The site on this actinomycete antibiotic biosynthesis monooxygenase posed a problem of mixed chemistry. Aromatic and aliphatic side chains from its helices and strands lay beside polar groups and loop backbone, so a binder had to cover nonpolar surface without stranding hydrogen-bond partners. The binding labels used here rest on an assessment of predicted interfaces, so both structures and outcomes were computed rather than measured.

The target sequence was: MFVSINHLGVPDGRENEISSRFDQVKGHLEKAGGFLRFRLLRPQSEGAKWLVYTEWETAADYDSWKNSPLFGRMHPHHGSPHDAPISASAEVVTYDVVTDCAP

The starting nanobody was: QVQLVETGGGSVQAGDSLTLSCAASERISSFTSVGWYRQVPGKEREPVAALVIKNGATNYADSVEGRFTISRDNAKNTMYLRMSSLKPEDTAVYYCAAISNRFFPLFYAYWGQGTQVTVSS

Folding the sequences together gives this model.
Amino acid sequence: MFVSINHLGVPDGRENEISSRFDQVKGHLEKAGGFLRFRLLRPQSEGAKWLVYTEWETAADYDSWKNSPLFGRMHPHHGSPHDAPISASAEVVTYDVVTDCAP
Amino acid sequence: QVQLVETGGGSVQAGDSLTLSCAASERISSFTSVGWYRQVPGKEREPVAALVIKNGATNYADSVEGRFTISRDNAKNTMYLRMSSLKPEDTAVYYCAAISNRFFPLFYAYWGQGTQVTVSS
């Protein structure tokens, strides 16, 4: 089980934009091989980053999604050529799951 | 913002070769993949060639495989499309594209303005 967390510095007033943009990716993620879970986390502490949590069966499944060639990914994720860039800082950190528990 | 600028388009004869260049305003190593698309008026933009940055893997449309080669020069922040054995059906506006996964799991494509390639029979 492999976890990726993208740490977003979301500027004031951009919160709804960030939520809306990440909502749009859910349908594509749900179809990805080895995809397990997506969570967009809003911080409860002042100054903390938003977290974009994804969980995968294997690191290879994550790598396949992350590094898809243009031919495979561009069409499903293609918006208007005029779509604005996301106004946020970003840093991806990855993790192996050492222990877990589920109902 | 990421800017991509294509150069090297023009008019040539069938059978000729032509190399397109795409200069990026950011390091090419910061993208997950780069590539070339083309568009004939009245049709949708179609993929031509792609290069995965991490491992260098390439993919080509069936119609250009064996004739076109995508490459990059990281020192110049430039990617290339070498086109050989050009055919009239290769006539199109060619766009370079760069895909970022900085906002994983979101992917964003950045596009150049396009360069015209015209192949006369």

Residues are numbered sequentially along each chain, without an antibody numbering scheme. In the starting model, the binder's CDR3 placed F104 against target W56, Y62, W65 and K66, and P105 among target F22, L29, F38, V52 and T54. CDR2 and the framework met the target loop running from P69 to M74. Each candidate was made from, and compared with, the best design so far, called the reference. All changes were to the binder.

## Candidate 1: F103P/L106F

With F103P/L106F in CDR3, the modelled interface deteriorated sharply. F103 had rested on target I86, A88 and A90, and L106 on target F22, but the candidate could not be placed reliably. Proline may have distorted the loop, or the larger ring at 106 may have crowded it. The starting design remained the reference.

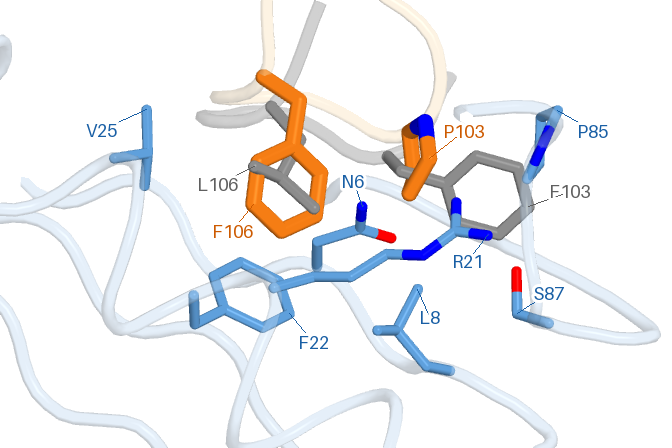
F103P/L106F near target L8, F22, V25 and S87, with old side chains in grey, new ones in orange and target residues in blue. The close-ups each come from a single predicted structure, whose polar contacts are dashed; the text counts only contacts that most of the models share.

## Candidate 2: F107Y

F107Y was expected to leave affinity essentially unchanged. The CDR3 phenylalanine had lain against target W65, K66 and R73, whereas tyrosine touched target L70 and hydrogen-bonded to the backbone of target K66. Binder N101 lost its own bond to that backbone, so the added hydroxyl may simply have exchanged one interaction for another. The change was not kept.

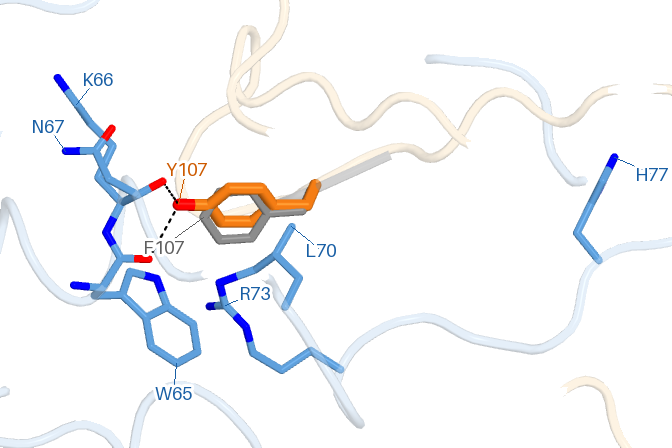
F107Y beside target W65, K66, L70 and R73.

## Candidate 3: F107H/Y108I

The F107H/Y108I candidate was expected to be a stronger binder. Histidine retained contact with target W65, reached target P69 and hydrogen-bonded to the backbone of target W65 and K66. Isoleucine met target I86, as tyrosine had. A compact ring with polar nitrogens plausibly suited the backbone exposed at this helix end, although the two changes were not separated. This candidate became the reference.

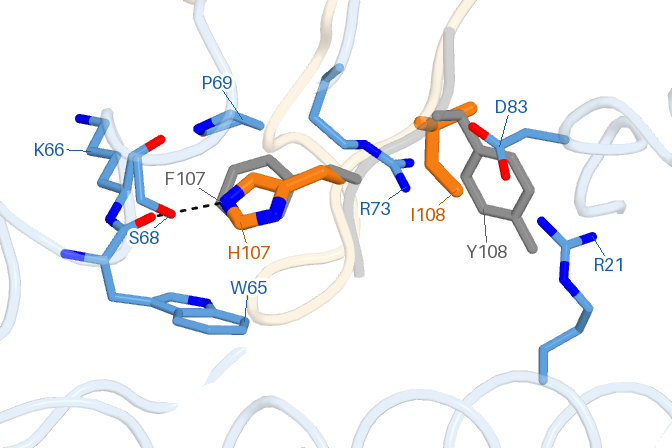
F107H/Y108I with target R21, W65, K66 and P69.

## Candidate 4: S33A/H107F

Combining S33A with H107F was expected to reduce affinity. In CDR1, alanine settled against target L70, which serine had only grazed. Phenylalanine at 107 recovered its original packing but could not form histidine's bonds to the target backbone. Their loss was a reasonable explanation, though a cost from alanine could not be excluded. Neither change was retained.

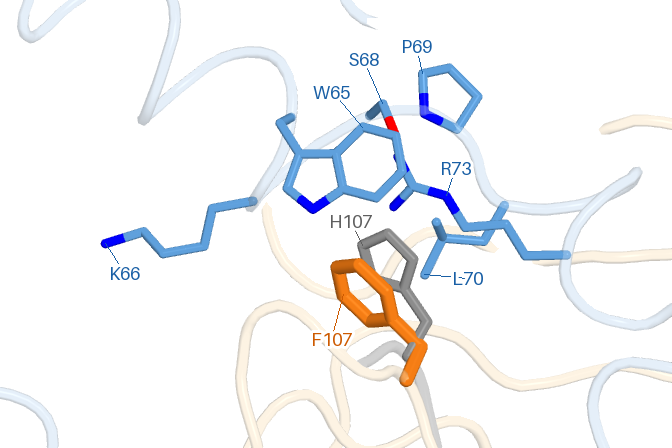
H107F among target W65, K66, P69 and R73.

## Candidate 5: F104Y/L106Q

F104Y/L106Q gave what was expected to be a much weaker binder. Tyrosine added hydrogen bonds to target T54 and W56, but no longer packed against target W56 or K66. Where leucine had covered target R21, F22 and V25, glutamine met only F22. Both changes brought polar groups into largely nonpolar surroundings, where the new bonds may not have repaid the cost of shedding water. The reference stood.

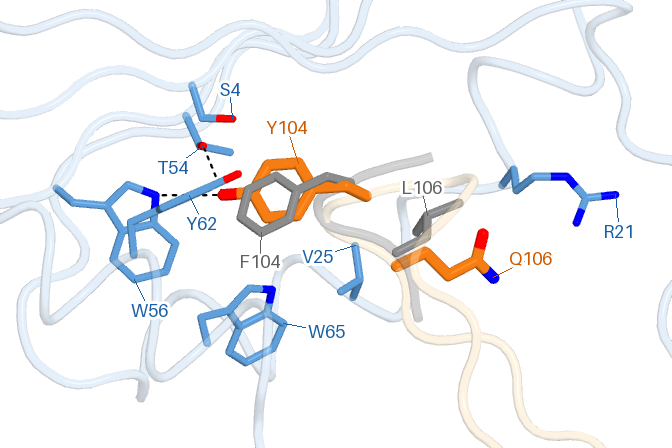
F104Y/L106Q with target R21, V25, T54, W56 and W65.

## Candidate 6: V34F/L106S

The pair V34F/L106S caused a large deterioration in the modelled interface. CDR1 position 34, previously without a consistent target contact, now just brushed target L70. Serine at 106 kept target V25 but gave up R21 and F22, and the nanobody shifted on the target. Either the small polar side chain or the added bulk at 34 could have unsettled it. Both changes were discarded.

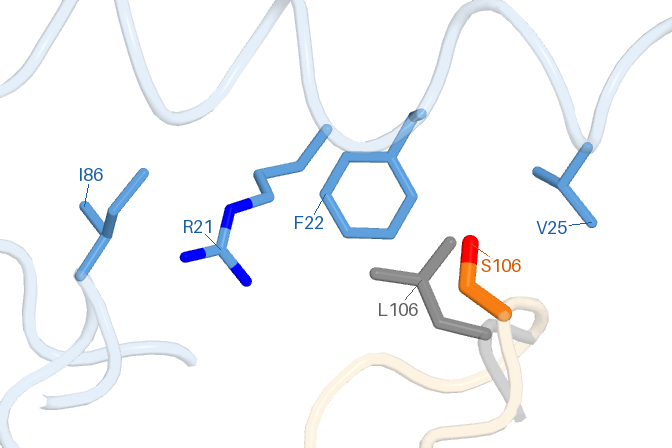
L106S facing target R21, F22 and V25.

## Candidate 7: N101T

On its own, N101T improved the modelled interface. Asparagine at this CDR3 position had both packed against target K66 and bonded to its backbone. Threonine kept only the packing, while binder T32 gained contact with the same lysine. The short, branched side chain may have allowed a closer fit, but the contacts explained the gain only in part. N101T was carried into the new reference.

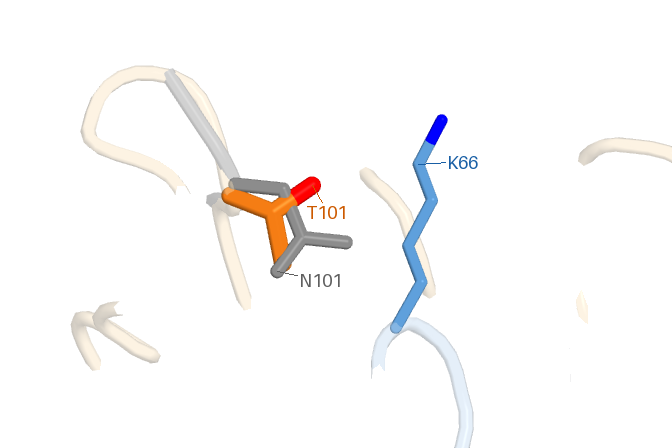
N101T next to target K66.

## Candidate 8: T32Q/R102N

T32Q/R102N was expected to reduce affinity substantially. Glutamine in CDR1 bonded to the backbone of target N67 and S68 but lost threonine's contact with target K66. Asparagine at 102 preserved the main-chain bond to target N6, yet did not reach target A90 as arginine had. Binder I99 and H107 also left target P69. Lost packing apparently outweighed the added bonds, and the reference was unchanged.

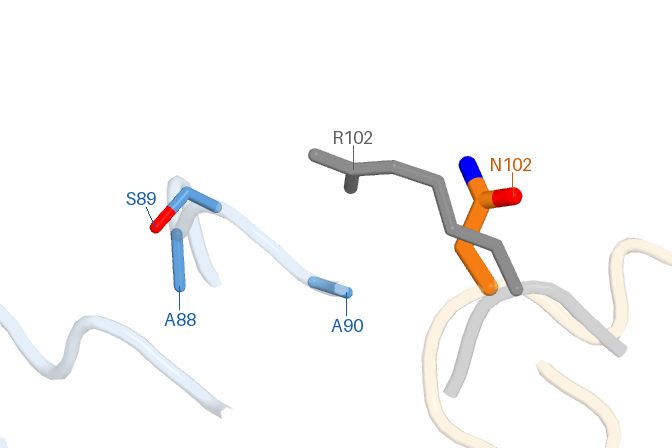
R102N alongside target A88, S89 and A90.

## Candidate 9: F103H/H107F

After F103H/H107F, the modelled interface deteriorated markedly. Histidine at 103 exchanged phenylalanine's packing on target L8, I86, A88 and A90 for contact with target P85 and a hydrogen bond to target S87. Phenylalanine at 107 lay on target W65 and L70, again without bonds to the backbone. This echoed candidate 4, although the cost could not be assigned to one position. The pair was set aside.

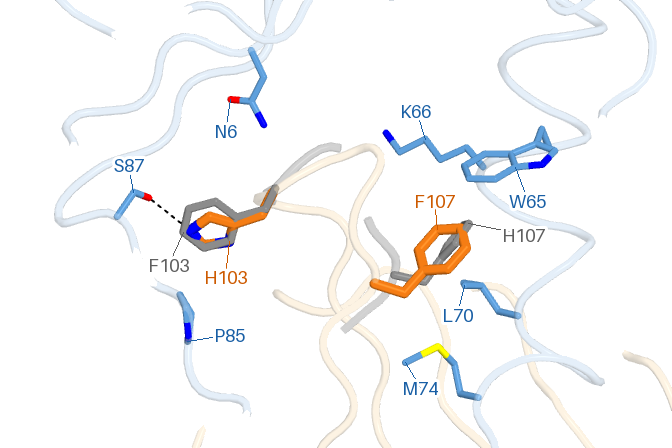
F103H/H107F with target W65, K66, L70, P85 and S87.

## Candidate 10: N59I/A97S/F103N/I108D

Together, N59I/A97S/F103N/I108D were expected to enhance affinity. In CDR2, isoleucine extended the contact at 59 from target F71 to target P69, offering a nonpolar surface to both rings. In CDR3, S97 lightly touched target M74, and N103 replaced the phenylalanine packing with a hydrogen bond to target S87. Aspartate at 108 formed a salt bridge with target R21, which isoleucine had merely skimmed.

The gain came even though binder H107 lost its bond to the backbone of target K66, keeping the one to W65. This comparison could not apportion credit among the changes, and all four entered the reference.

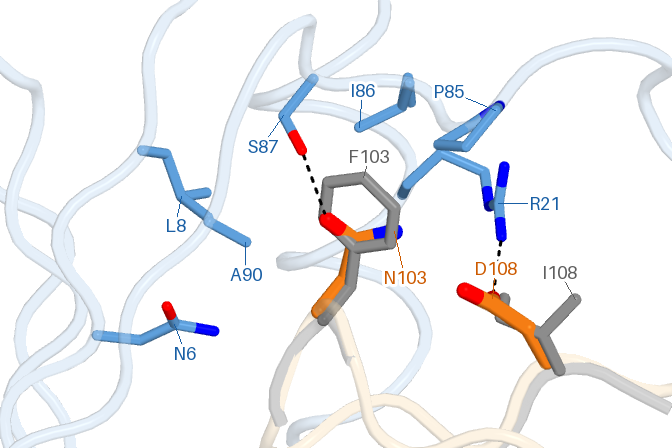
F103N/I108D near target L8, R21, I86 and S87.

## Candidate 11: T101L/R102K/L106F/H107T

The CDR3 variant T101L/R102K/L106F/H107T was expected to be a far weaker binder. No dependable binding pose emerged, so its new contacts could not be read. In the reference, R102 had packed and hydrogen-bonded along the target stretch from P85 to A90, while the other altered positions met the target helices. L106F had also appeared in the unplaceable candidate 1, which cast suspicion on it without isolating it. None of the changes was adopted.

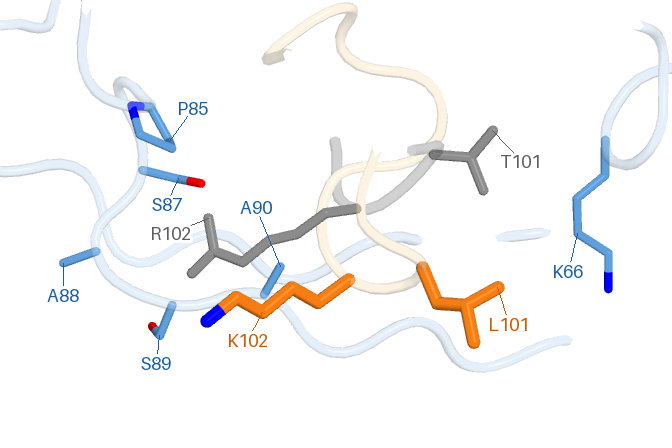
T101L/R102K with target K66, P85, S87 and A90.

## Candidate 12: I99L/R102Y

I99L/R102Y left the modelled interface about as good as before. Leucine in CDR3 kept target P69 and L70 but lost M74. Tyrosine gave up arginine's bonds to target S87 and A88, yet still lay along target S89 and A90, bonded to the A90 backbone and preserved the main-chain bond to target N6. A positive charge at 102 therefore seemed dispensable when another large side chain covered the strand. The reference was retained.

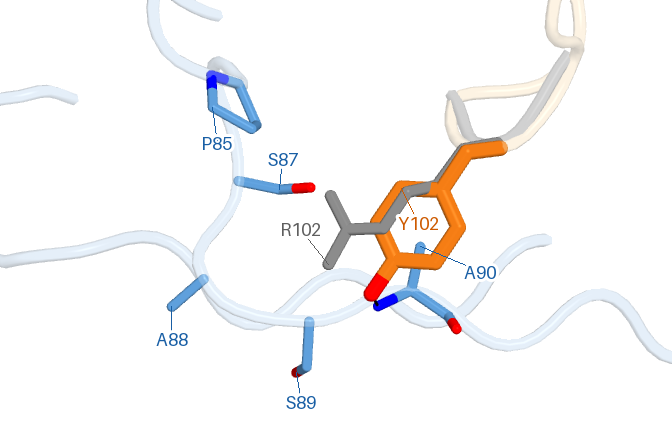
R102Y along target S87, A88, S89 and A90.

## Candidate 13: F104L

The single change F104L was expected to reduce affinity greatly. Leucine maintained the main-chain bond to target N6 and the contact with target K66, but lost target T54, W56, Y62 and W65. Hydrophobicity alone was evidently insufficient, and this aromatic pocket probably required the size and flat face of a ring. Phenylalanine was kept.

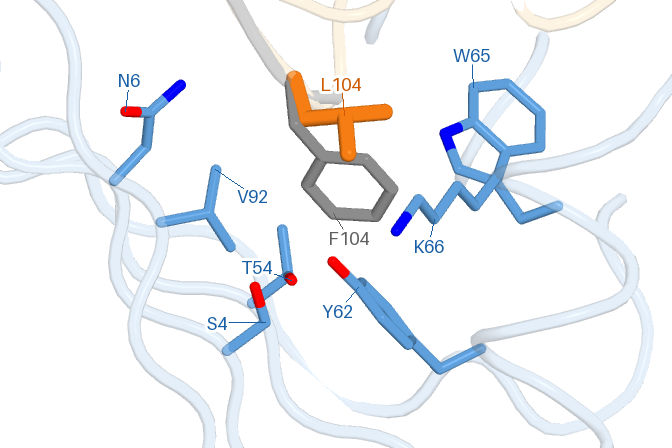
F104L among target N6, T54, Y62, W65 and K66.

## Candidate 14: I59N

Reverting one position with I59N made the modelled interface deteriorate severely. Asparagine still touched target F71 but not P69, and binder S33 and P47 lost their contacts with target P69 and G72, respectively. This isolated isoleucine as a real contributor in the design inherited from candidate 10, probably because it helped seat the target loop against the nanobody. I59 stayed in the reference.

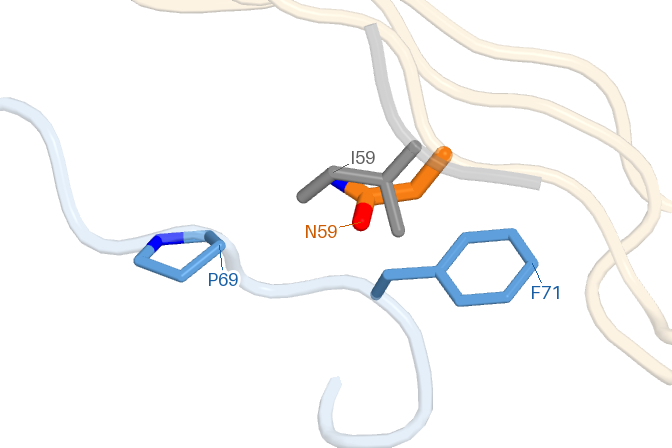
I59N opposite target P69 and F71.

## Candidate 15: Y110I

With Y110I, the nanobody was expected to be a considerably weaker binder. Neither side chain at this CDR3 position contacted the target consistently, so direct interactions did not explain the result. Binder S33, V52 and I99 all lost contact with target P69, suggesting that tyrosine might support the binding conformation indirectly. The change was rejected.

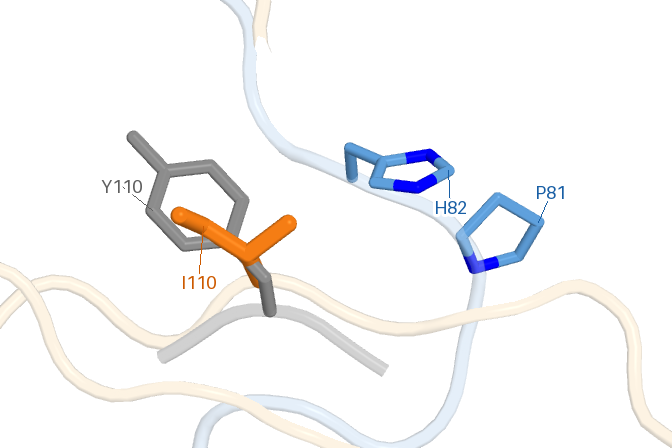
Y110I with target P81 and H82.

## Candidate 16: P105R/D108G

P105R/D108G was expected to reduce affinity steeply. Proline had filled the pocket lined by target F22, L29, F38, V52, T54 and W65, and aspartate had paired with target R21. The candidate had no trustworthy pose. A long, charged arginine was probably ill suited to that pocket, while glycine removed the salt-bridging group and may have loosened the loop. The reference did not change.

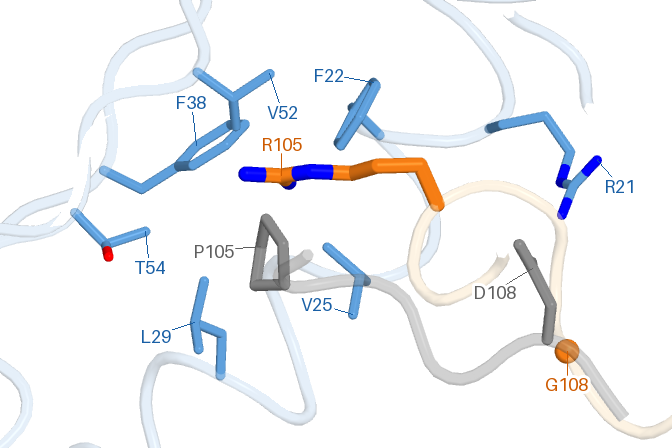
P105R/D108G laid onto the earlier design's pose, with target R21, F22, L29, F38 and V52.

## Candidate 17: I59N/S97A/N103H/H107F

A large deterioration of the modelled interface followed I59N/S97A/N103H/H107F. Position 59 again lost target P69, and position 97 lost its slight contact with target M74. Histidine at 103 kept the bond to target S87 and added packing on target L8 and I86, while phenylalanine at 107 forfeited the bond to the backbone of target W65. Because I59N alone had been so costly, little could be concluded about the other changes. None was carried forward.

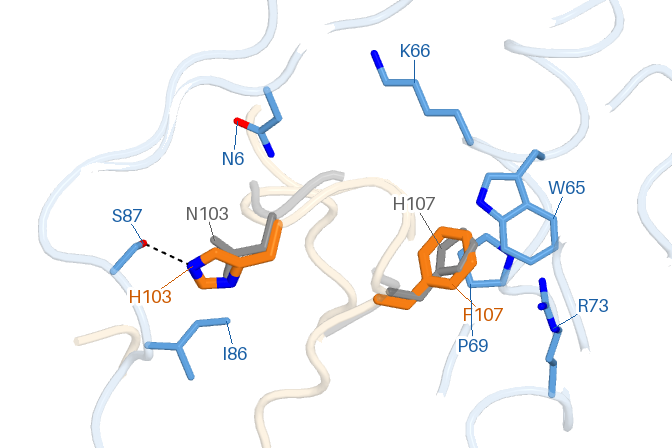
N103H/H107F with target W65, K66, P69, I86 and S87.

## Candidate 18: L106G

L106G produced what was expected to be a much weaker binder. Removing the side chain that had covered target R21, F22 and V25 left no credible pose. Lost packing and greater loop flexibility could both have contributed. This single change showed the importance of leucine, which the earlier combinations had only suggested, and it was retained.

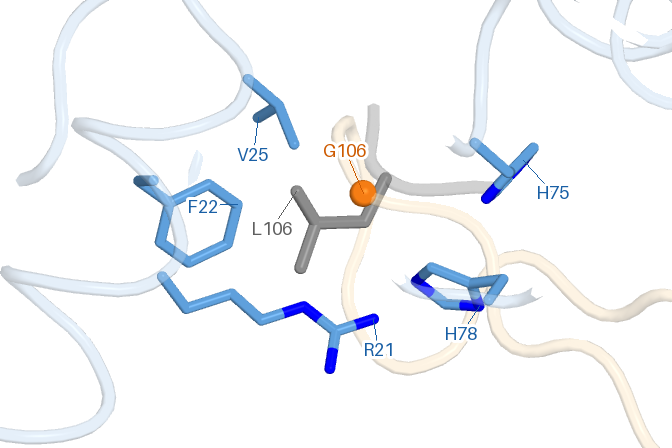
L106G facing target R21, F22 and V25.

## The resulting design and the preferences of the site

Candidate 10 was the best design overall. It differed from the start by N59I/A97S/N101T/F103N/F107H/Y108D, had a confidently predicted interface and was expected to be a much stronger binder.

Its sequence was: QVQLVETGGGSVQAGDSLTLSCAASERISSFTSVGWYRQVPGKEREPVAALVIKNGATIYADSVEGRFTISRDNAKNTMYLRMSSLKPEDTAVYYCSAISTRNFPLHDAYWGQGTQVTVSS

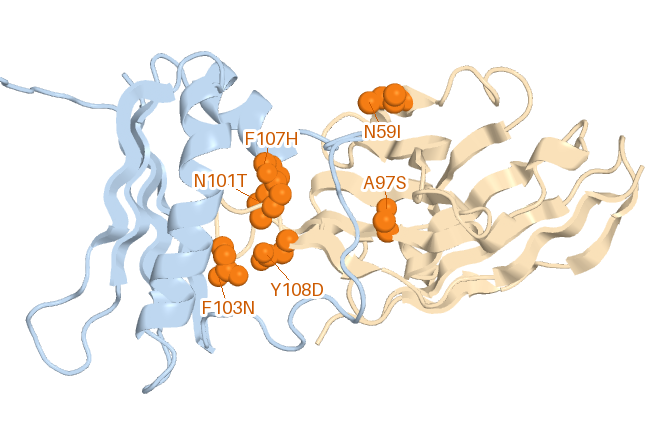
The final complex, with the target in pale blue, the binder in pale orange and side chains differing from the start as orange spheres.

The predictions favoured a nonpolar CDR3 core, with phenylalanine at 104 against target W56, Y62 and W65, proline at 105 in the pocket around target F22 and F38, and leucine at 106 on the helix bearing target R21 and V25. They also favoured isoleucine at 59 over target P69 and F71, and threonine at 101 beside target K66. Around this core, the preferred design placed histidine at 107 to bond with the backbone of target W65, asparagine at 103 to bond with target S87, and aspartate at 108 to pair with target R21, although these three were only introduced in combinations. Position 102 accommodated a large side chain, arginine or tyrosine, along the target strand.

The predictions argued against shrinking 104 or 106, restoring asparagine at 59, or replacing Y110 with isoleucine despite its lack of steady contact. With less certainty, they disfavoured polar or charged groups at 104 to 106 and phenylalanine at 106 or 107. Additional hydrogen bonds were generally not favoured when they came at the expense of core packing.